# Designing a minibinder for Gp37

The site on the bacterial protein Gp37 mixes hydrophobic side chains with charges of both signs, spread over strands and loops. A small helical binder has to cover the nonpolar surface without crowding it or burying a charge that has no partner.

Target sequence: MIELLFALREYCLGAVRDLSLESKDRGELPAIKGYIGEIPGELETPRASDFPLLIFRLSGFEDPEDKPLSVLTARIIVGVYCQEESNDDKCSPGYHDLLNIMQRLRQALQRQKQMGGRWRRVGKIDGGPFDYQRYPYWFGDLIVQYDERQITEELSVEEEIDTYGSAYGNDQTDSWRYPADTPDRTDDERSAF

Starting binder, 63 residues: PSFIAILNVMRAPSEERLAAAERLLREYQRAQRAEDYGHVTKPALDFYVSYLEDMVAELRAAQ

A model of the two together, with the target as the first chain:
Amino acid sequence: MIELLFALREYCLGAVRDLSLESKDRGELPAIKGYIGEIPGELETPRASDFPLLIFRLSGFEDPEDKPLSVLTARIIVGVYCQEESNDDKCSPGYHDLLNIMQRLRQALQRQKQMGGRWRRVGKIDGGPFDYQRYPYWFGDLIVQYDERQITEELSVEEEIDTYGSAYGNDQTDSWRYPADTPDRTDDERSAF
Amino acid sequence: PSFIAILNVMRAPSEERLAAAERLLREYQRAQRAEDYGHVTKPALDFYVSYLEDMVAELRAAQ
Repeated sequence: MIELLFALREYCLGAVRDLSLESKDRGELPAIKGYIGEIPGELETPRASDFPLLIFRLSGFEDPEDKPLSVLTARIIVGVYCQEESNDDKCSPGYHDLLNIMQRLRQALQRQKQMGGRWRRVGKIDGGPFDYQRYPYWFGDLIVQYDERQITEELSVEEEIDTYGSAYGNDQTDSWRYPADTPDRTDDERSAF
Repeated sequence: PSFIAILNVMRAPSEERLAAAERLLREYQRAQRAEDYGHVTKPALDFYVSYLEDMVAELRAAQ
């Protein structure tokens, strides 16, 4: 479960790393920050310097009583702090920045269905800005669901084979030649995780 | 006490939001008076109470 949130954080931060924002202090301002579960220091007040932020939470899971697939629901909260009021174009820079971040995340999640090594997005990406905003804070969220592979009746046997075999075929030294002609490689191993 | 709980009130349907905000404000004010901060600091709880007070005032004015 937590590995899904780590994978989502890495991917989403990468997707927004180069995003330009409309706030007047947006020049070389701090990069967008990603948190698992709560705002930094769950112990501290959110400061203007903690924004823009993403918060990755697990909203729930479904374990079908007789099916091999679990569905994990993740929530991505987007937060912007901006004291700038509406500009001459009648648009709050804070709201504009919130929507730009959310759109970039939505598009990135739509482009890549796989997340980490073992999750696949299912269903639609849901969410939006919150109906109530409390100036100078601007918030919204995205809701996404992922399939997690479930253990089959033979998975424990396959896990033992993985532990001893380590090599589901290859190691890094095989990249330049075809291993089918190699007599043997007793040091075969791979990332099983 | 949690800021996420406040965010959830902001996300709630508009017809439920004021009542949810008032209930959460009372809960955090009780915690504040009892010095029962849980896993957060006193400044954090003070901020949560202030945030909710402003929210409740704004929501009441909009009725």

All structures and binding effects here are computed estimates, untested by experiment. Each trial alters the parent, the best design so far, and is compared with it. Every change is to a binder residue.

## Helices 1 and 3 along the aromatic surface

Trial 1. With Arg11Lys + Tyr51Gln + Glu58Arg, the binder's predicted hold on the target is about unchanged, and the parent stays. Lys11, in helix 1, preserves the contact with target Phe130 and the salt bridge to target Asp141. In helix 3, Gln51 trades packing against target Arg134 and Tyr137 for a hydrogen bond to Arg134. Arg58 loses a hydrogen bond to target Tyr132 and brings positive charge near Arg134, at no evident net cost.

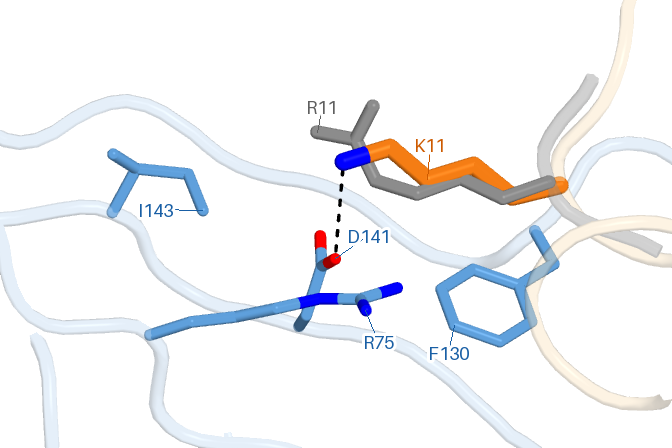
Arg11Lys near target Arg75, Phe130 and Asp141, with the old side chain gray, the new one orange and target residues blue. The close-ups each come from a single predicted structure, whose polar contacts are dashed; only those that persist from model to model count as bonds in the text.

Trial 2. According to the structural model, Met10Ile + Arg11Asn + Tyr48Leu greatly decreases binding. Ile10 touches target Phe130 and Tyr132, where methionine touches Tyr132 and Gln133. Short, neutral Asn11 gives up the salt bridge to target Asp141, a plausible cause since lysine keeps it. Position 48 loses only a glancing contact.

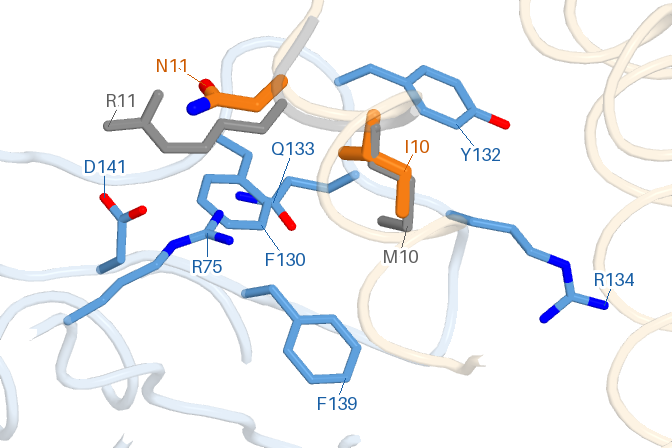
Met10Ile + Arg11Asn beside target Phe130, Tyr132, Gln133 and Asp141.

Trial 3. Predicted affinity following Phe3Arg + Leu7Phe turns out much lower. Phe3, early in helix 1, rests against target Ile39 and Phe139; arginine leaves this hydrophobic pair for target Pro46. Phe7 adds target Ile77 to leucine's partners, Phe130 and Phe139, while binder Tyr51 loses target Tyr137. Lost nonpolar cover and extra bulk could both contribute.

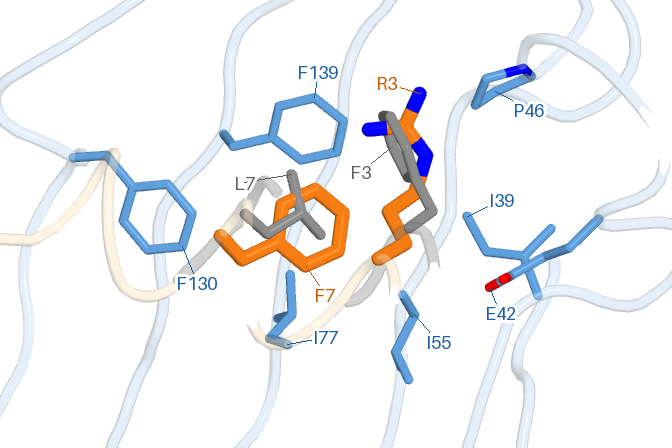
Leu7Phe + Phe3Arg among target Ile39, Pro46, Ile77, Phe130 and Phe139.

Trial 4. For Leu7Phe + Phe47Tyr, the modeled binding outlook is strongly negative. Tyr47, in helix 3, retains phenylalanine's contacts with target Thr45 and Pro46. Phe7 again reaches target Ile77, and binder Tyr51 again loses target Tyr137. The larger ring at position 7 may disturb how the helices sit.

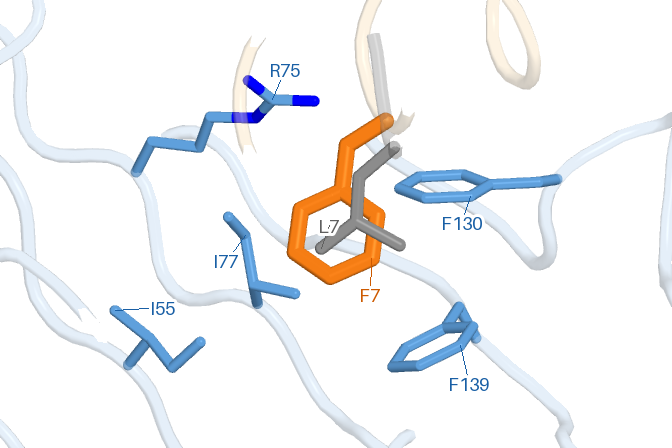
Leu7Phe against target Ile77, Phe130 and Phe139.

Trial 5. What Tyr51Trp + Asp54Gln + Leu59Trp produces in the model is essentially unaltered binding, so the parent stays. Trp51 still meets target Arg134 and Tyr137, and Trp59 still meets target Tyr132. Gln54 replaces the salt bridge to Arg134 with a hydrogen bond. This face of helix 3 appears to have room for large rings.

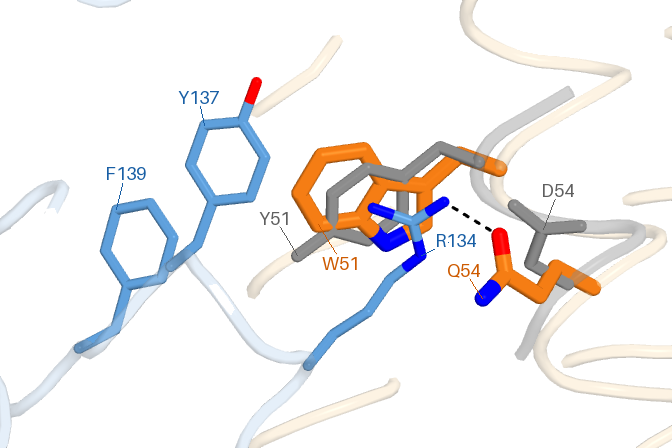
Tyr51Trp + Asp54Gln near target Arg134 and Tyr137.

Trial 6. With Leu7Phe + Tyr48Phe, the binder is predicted to underperform the parent. Phe48 makes no lasting target contact. Phe7 reaches target Ile77 once more, but binder Arg17 and Leu59 both leave target Tyr132. Although Leu7Phe is never tried alone, its poor showing with three different companions suggests that the ring is too bulky here.

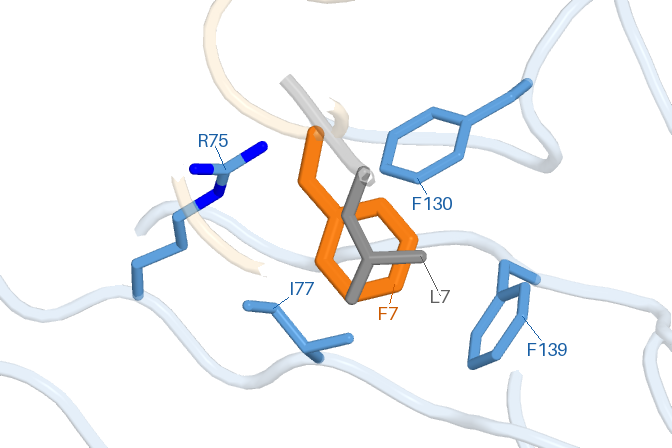
Leu7Phe beside target Arg75, Ile77, Phe130 and Phe139.

## The loop before helix 3 and the Tyr132–Arg134 edge

Trial 7. With Thr41Ser + Tyr51Ile, the modeled hold is much the same, and neither change is kept. Ser41, in the binder's loop, brushes target Gly41 as well as Glu44. Ile51 loses target Tyr137 and only grazes Arg134, so a ring at position 51 seems dispensable in this parent.

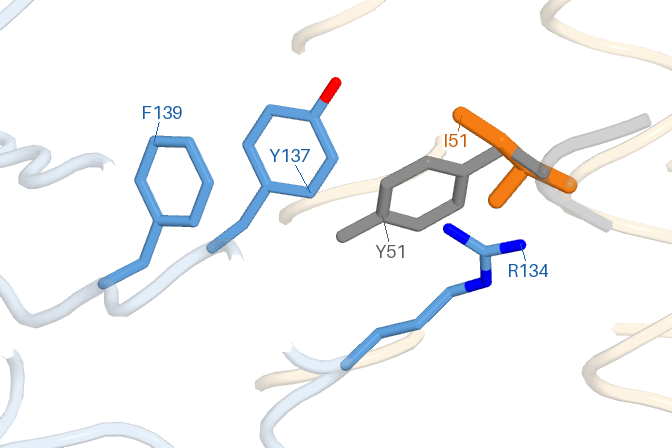
Tyr51Ile near target Arg134 and Tyr137.

Trial 8. According to the model, Arg17Lys + Glu58Asp leaves binding about where it was, and the parent stays. Lys17, in helix 2, lies against target Tyr132 as arginine does. The shorter Asp58 keeps the hydrogen bond to Tyr132 and also nestles against it, while binder Phe3 loses target Ile39. Both changes conserve charge.

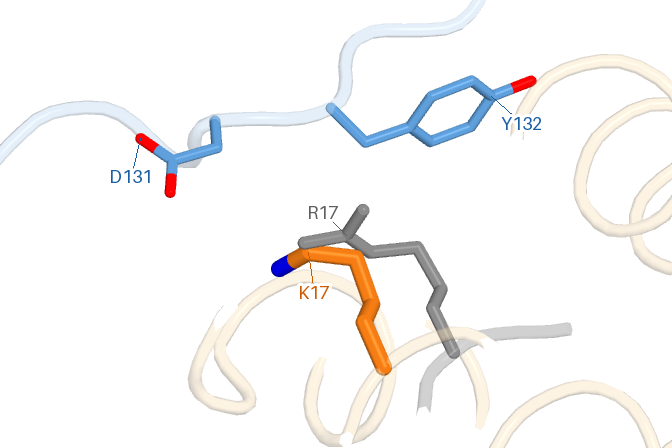
Arg17Lys beside target Asp131 and Tyr132.

Trial 9. Computed affinity following Ala44Ser + Phe47Thr + Asp54Phe turns out roughly unchanged, and the parent stays. Ser44 hydrogen-bonds to the target backbone at Gly41 and Glu44, whereas Thr47 gives up most of phenylalanine's contact with target Thr45 and Pro46. Phe54 touches target Arg134 without a salt bridge. Gains and losses may cancel.

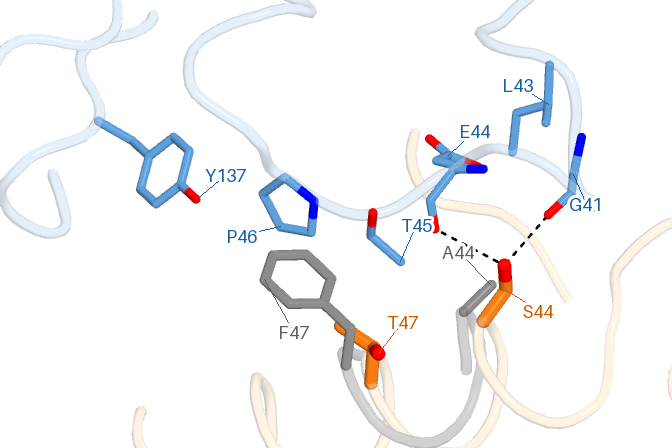
Ala44Ser + Phe47Thr along target Gly41, Glu44, Thr45 and Pro46.

Trial 10. For Thr41Ser + Pro43Gly + Tyr51Phe, the modeled binding outlook is positive, and this design becomes the parent. Ser41 now hydrogen-bonds to the backbone of target Gly41, including through its own backbone. Gly43 skims target Glu44 where proline skims Thr45, and Phe51 keeps target Arg134 and Tyr137. Ser41 forms no such bonds in trial 7, so glycine's flexibility may help the loop settle, though no change is isolated.

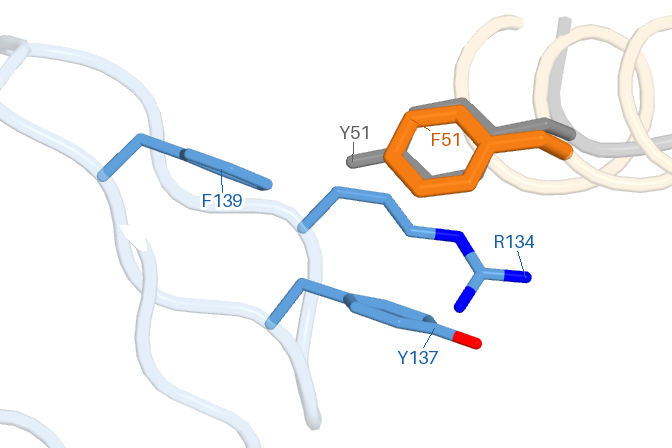
Tyr51Phe against target Arg134 and Tyr137.

## Helix 1 over the target's strands

Trial 11. What Ser2Gly + Met10Arg + Phe47Gln produces in the model is far weaker binding. Gly2 loses the hydrogen bond to target Glu38. In this parent, Met10 lies among target Phe130, Tyr132, Gln133 and Phe139; arginine abandons both phenylalanines and approaches positively charged target Arg134. Gln47 trades target Pro46 and Tyr137 for a hydrogen bond to Thr45. The binder shifts, and Ser41 loses its backbone-to-backbone bond. Polar replacements probably cover this surface poorly.

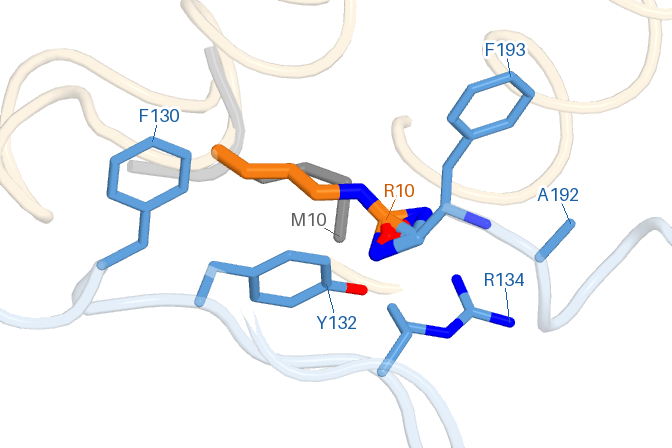
Met10Arg near target Phe130, Tyr132 and Arg134, with the old binder overlaid on the new pose.

Trial 12. With Leu7Ile + Glu58Asp, the binder is predicted to outperform the parent, and both changes carry forward. Ile7 touches target Ile77, Phe130 and Phe139, just as leucine does by this stage. Asp58 again adds packing to its hydrogen bond with target Tyr132. Its neutral showing in trial 8 hints that isoleucine's shape matters, but the parent and companion change differ there.

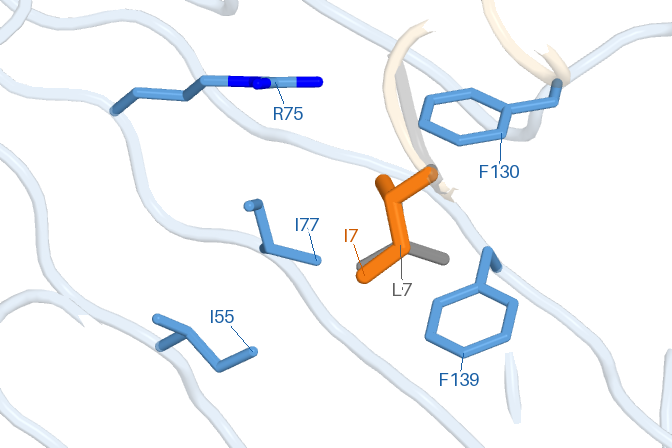
Leu7Ile among target Ile77, Phe130 and Phe139, with the old binder overlaid on the new pose.

Trial 13. With Ile4Val + Ser14Ala + Ala44Met, the predicted hold tightens, giving a new parent. Val4 keeps target Glu38, Ile55 and Arg57 and adds Ile77, and the backbone at binder positions 3 and 4 now hydrogen-bonds to Glu38. The smaller side chain may let helix 1 sit closer. Met44 exchanges alanine's contacts with target Glu44 for packing against target Gly41, Leu43 and Arg47. Position 14 stays off the interface, and the credit cannot be divided.

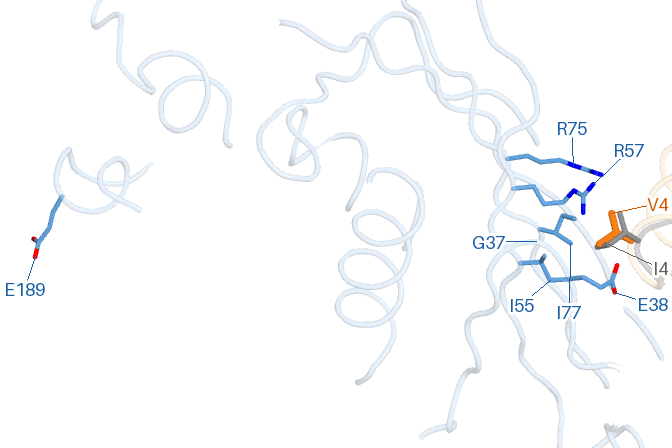
Ile4Val beside target Glu38, Ile55, Arg57 and Ile77.

Trial 14. According to the structural model, Ile7Leu + Arg11Tyr decreases binding. Restored Leu7 keeps target Ile77 and Phe139 but misses Phe130. Tyr11 touches Phe130 but cannot form the salt bridge to target Asp141. Relieving the like-charge approach to target Arg75 apparently does not make up for these losses.

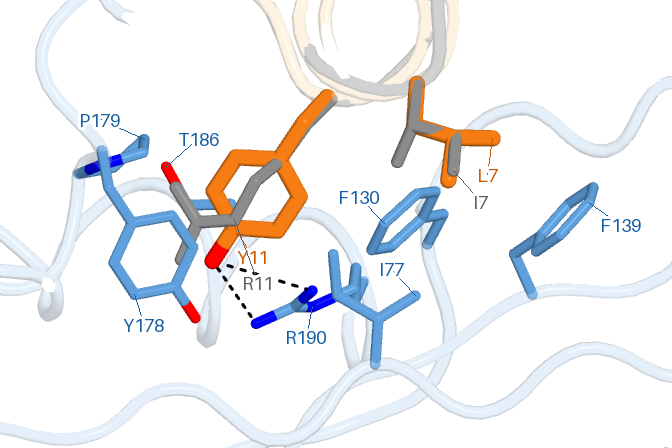
Arg11Tyr + Ile7Leu near target Ile77, Phe130 and Phe139, with the old binder overlaid on the new pose.

## The target loops flanking the strands

Trial 15. Predicted affinity following Val4Gln + Met44Phe turns out much lower. Gln4 hydrogen-bonds to target Arg57 but loses Glu38 and the hydrophobic Ile55 and Ile77; binder Ser2 also lets go of Glu38. Phe44 spreads along the target loop from Ile39 to Pro46 and leaves target Arg47. Broader contact there does not rescue the design.

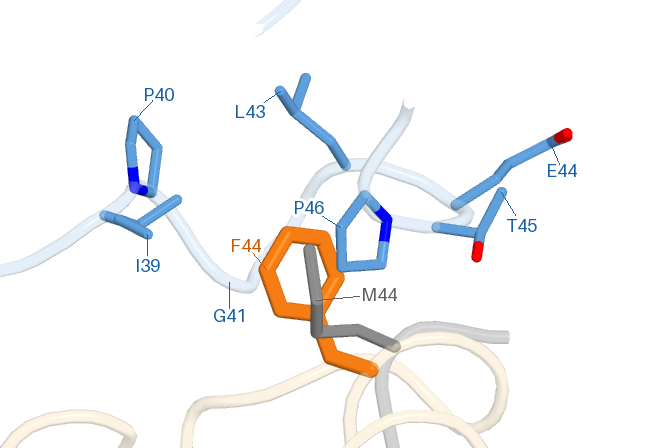
Met44Phe along the target loop from Ile39 to Pro46.

Trial 16. For Asp58Asn + Leu59Ala, the modeled binding outlook is negative. Both residues sit late in helix 3, facing target Tyr132. Asn58 loses the hydrogen bond and hardly reaches the ring, and Ala59 has no lasting contact. Since arginine at 58 is tolerated in trial 1, the cost may come from trimming Leu59 or from weakening both contacts together.

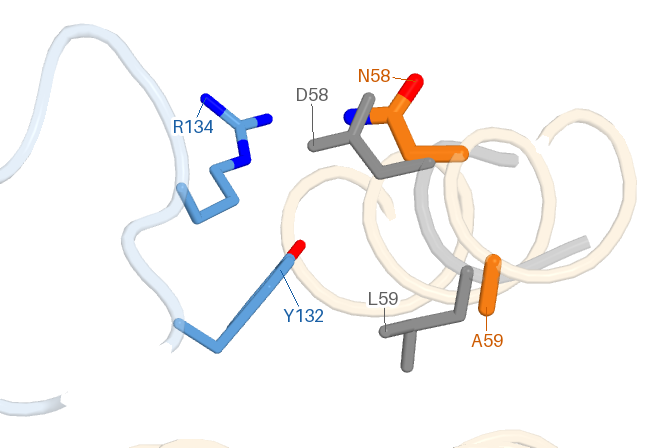
Asp58Asn + Leu59Ala near target Tyr132 and Arg134.

Trial 17. What Arg17His + Met44Phe + Phe51Met produces in the model is far weaker binding. His17 stays against target Tyr132 but loses the salt bridge that Arg17 makes to target Asp131 in this parent. Met51 keeps target Tyr137 and loses Arg134. Phe44 again trades target Arg47 for a wide stretch of loop.

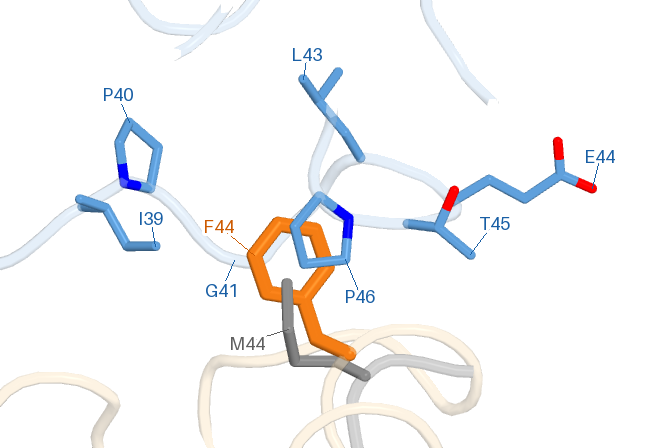
Met44Phe beside target Ile39, Gly41, Leu43 and Pro46.

Trial 18. With Arg17His + Phe51Met, the binder is predicted to underperform the parent. Position 17 again loses target Asp131, and position 51 target Arg134, with no way to separate their effects. The drop is milder than in trial 17, which differs only by Met44Phe. That points to a cost for Phe44 itself, perhaps because a rigid ring fits the loop less well than flexible methionine.

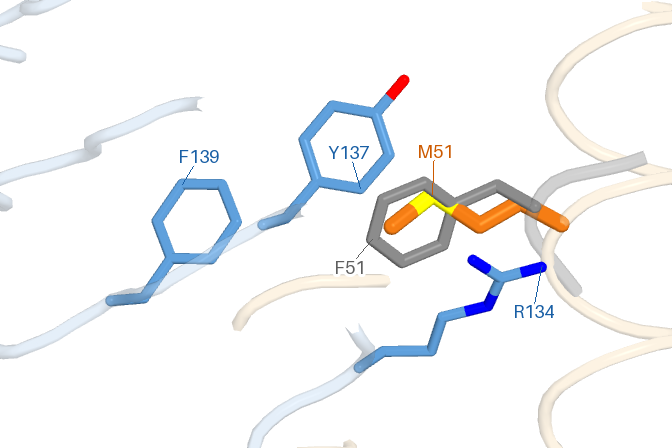
Phe51Met near target Arg134 and Tyr137.

## The resulting interface

The best design comes from trial 13 and carries Ile4Val + Leu7Ile + Ser14Ala + Thr41Ser + Pro43Gly + Ala44Met + Tyr51Phe + Glu58Asp. It is predicted to bind far better than the starting binder, with a confidently modeled interface.

Its sequence: PSFVAIINVMRAPAEERLAAAERLLREYQRAQRAEDYGHVSKGMLDFYVSFLEDMVADLRAAQ

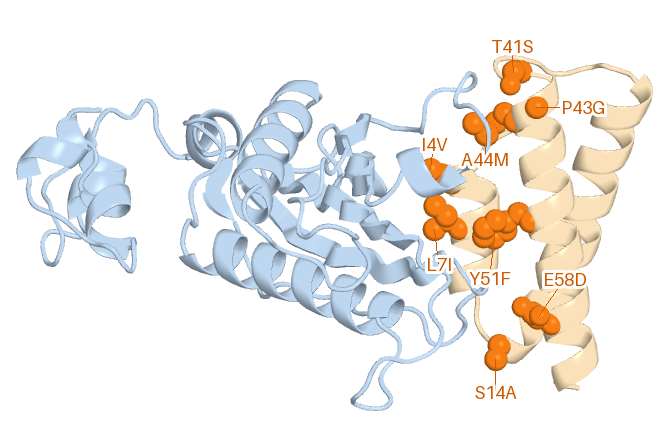
The whole final complex, with the target pale blue, the binder pale orange and side chains that differ from the start as orange spheres.

The predictions favor a nonpolar helix 1 face over target Ile39, Ile55, Ile77, Phe130 and Phe139: phenylalanine at binder position 3, compact branched residues at 4 and 7, and methionine at 10. They also favor a long, positive side chain at 11 for target Asp141 and, less certainly, arginine at 17 for target Asp131.

At the target's Gly41 loop, the preferred combination is binder Ser41, Gly43 and Met44. Further along helix 3, it is Phe51 against target Arg134 and Tyr137, with Asp58 and a sizeable hydrophobic residue at 59 against target Tyr132. Positions 51 and 54 accept varied side chains in the starting design.

The models argue against phenylalanine at 7 or 44. On the evidence of combined changes, they also disfavor polar or charged residues at 3, 4 and 10, removing the charge at 11, and stripping contacts from target Tyr132.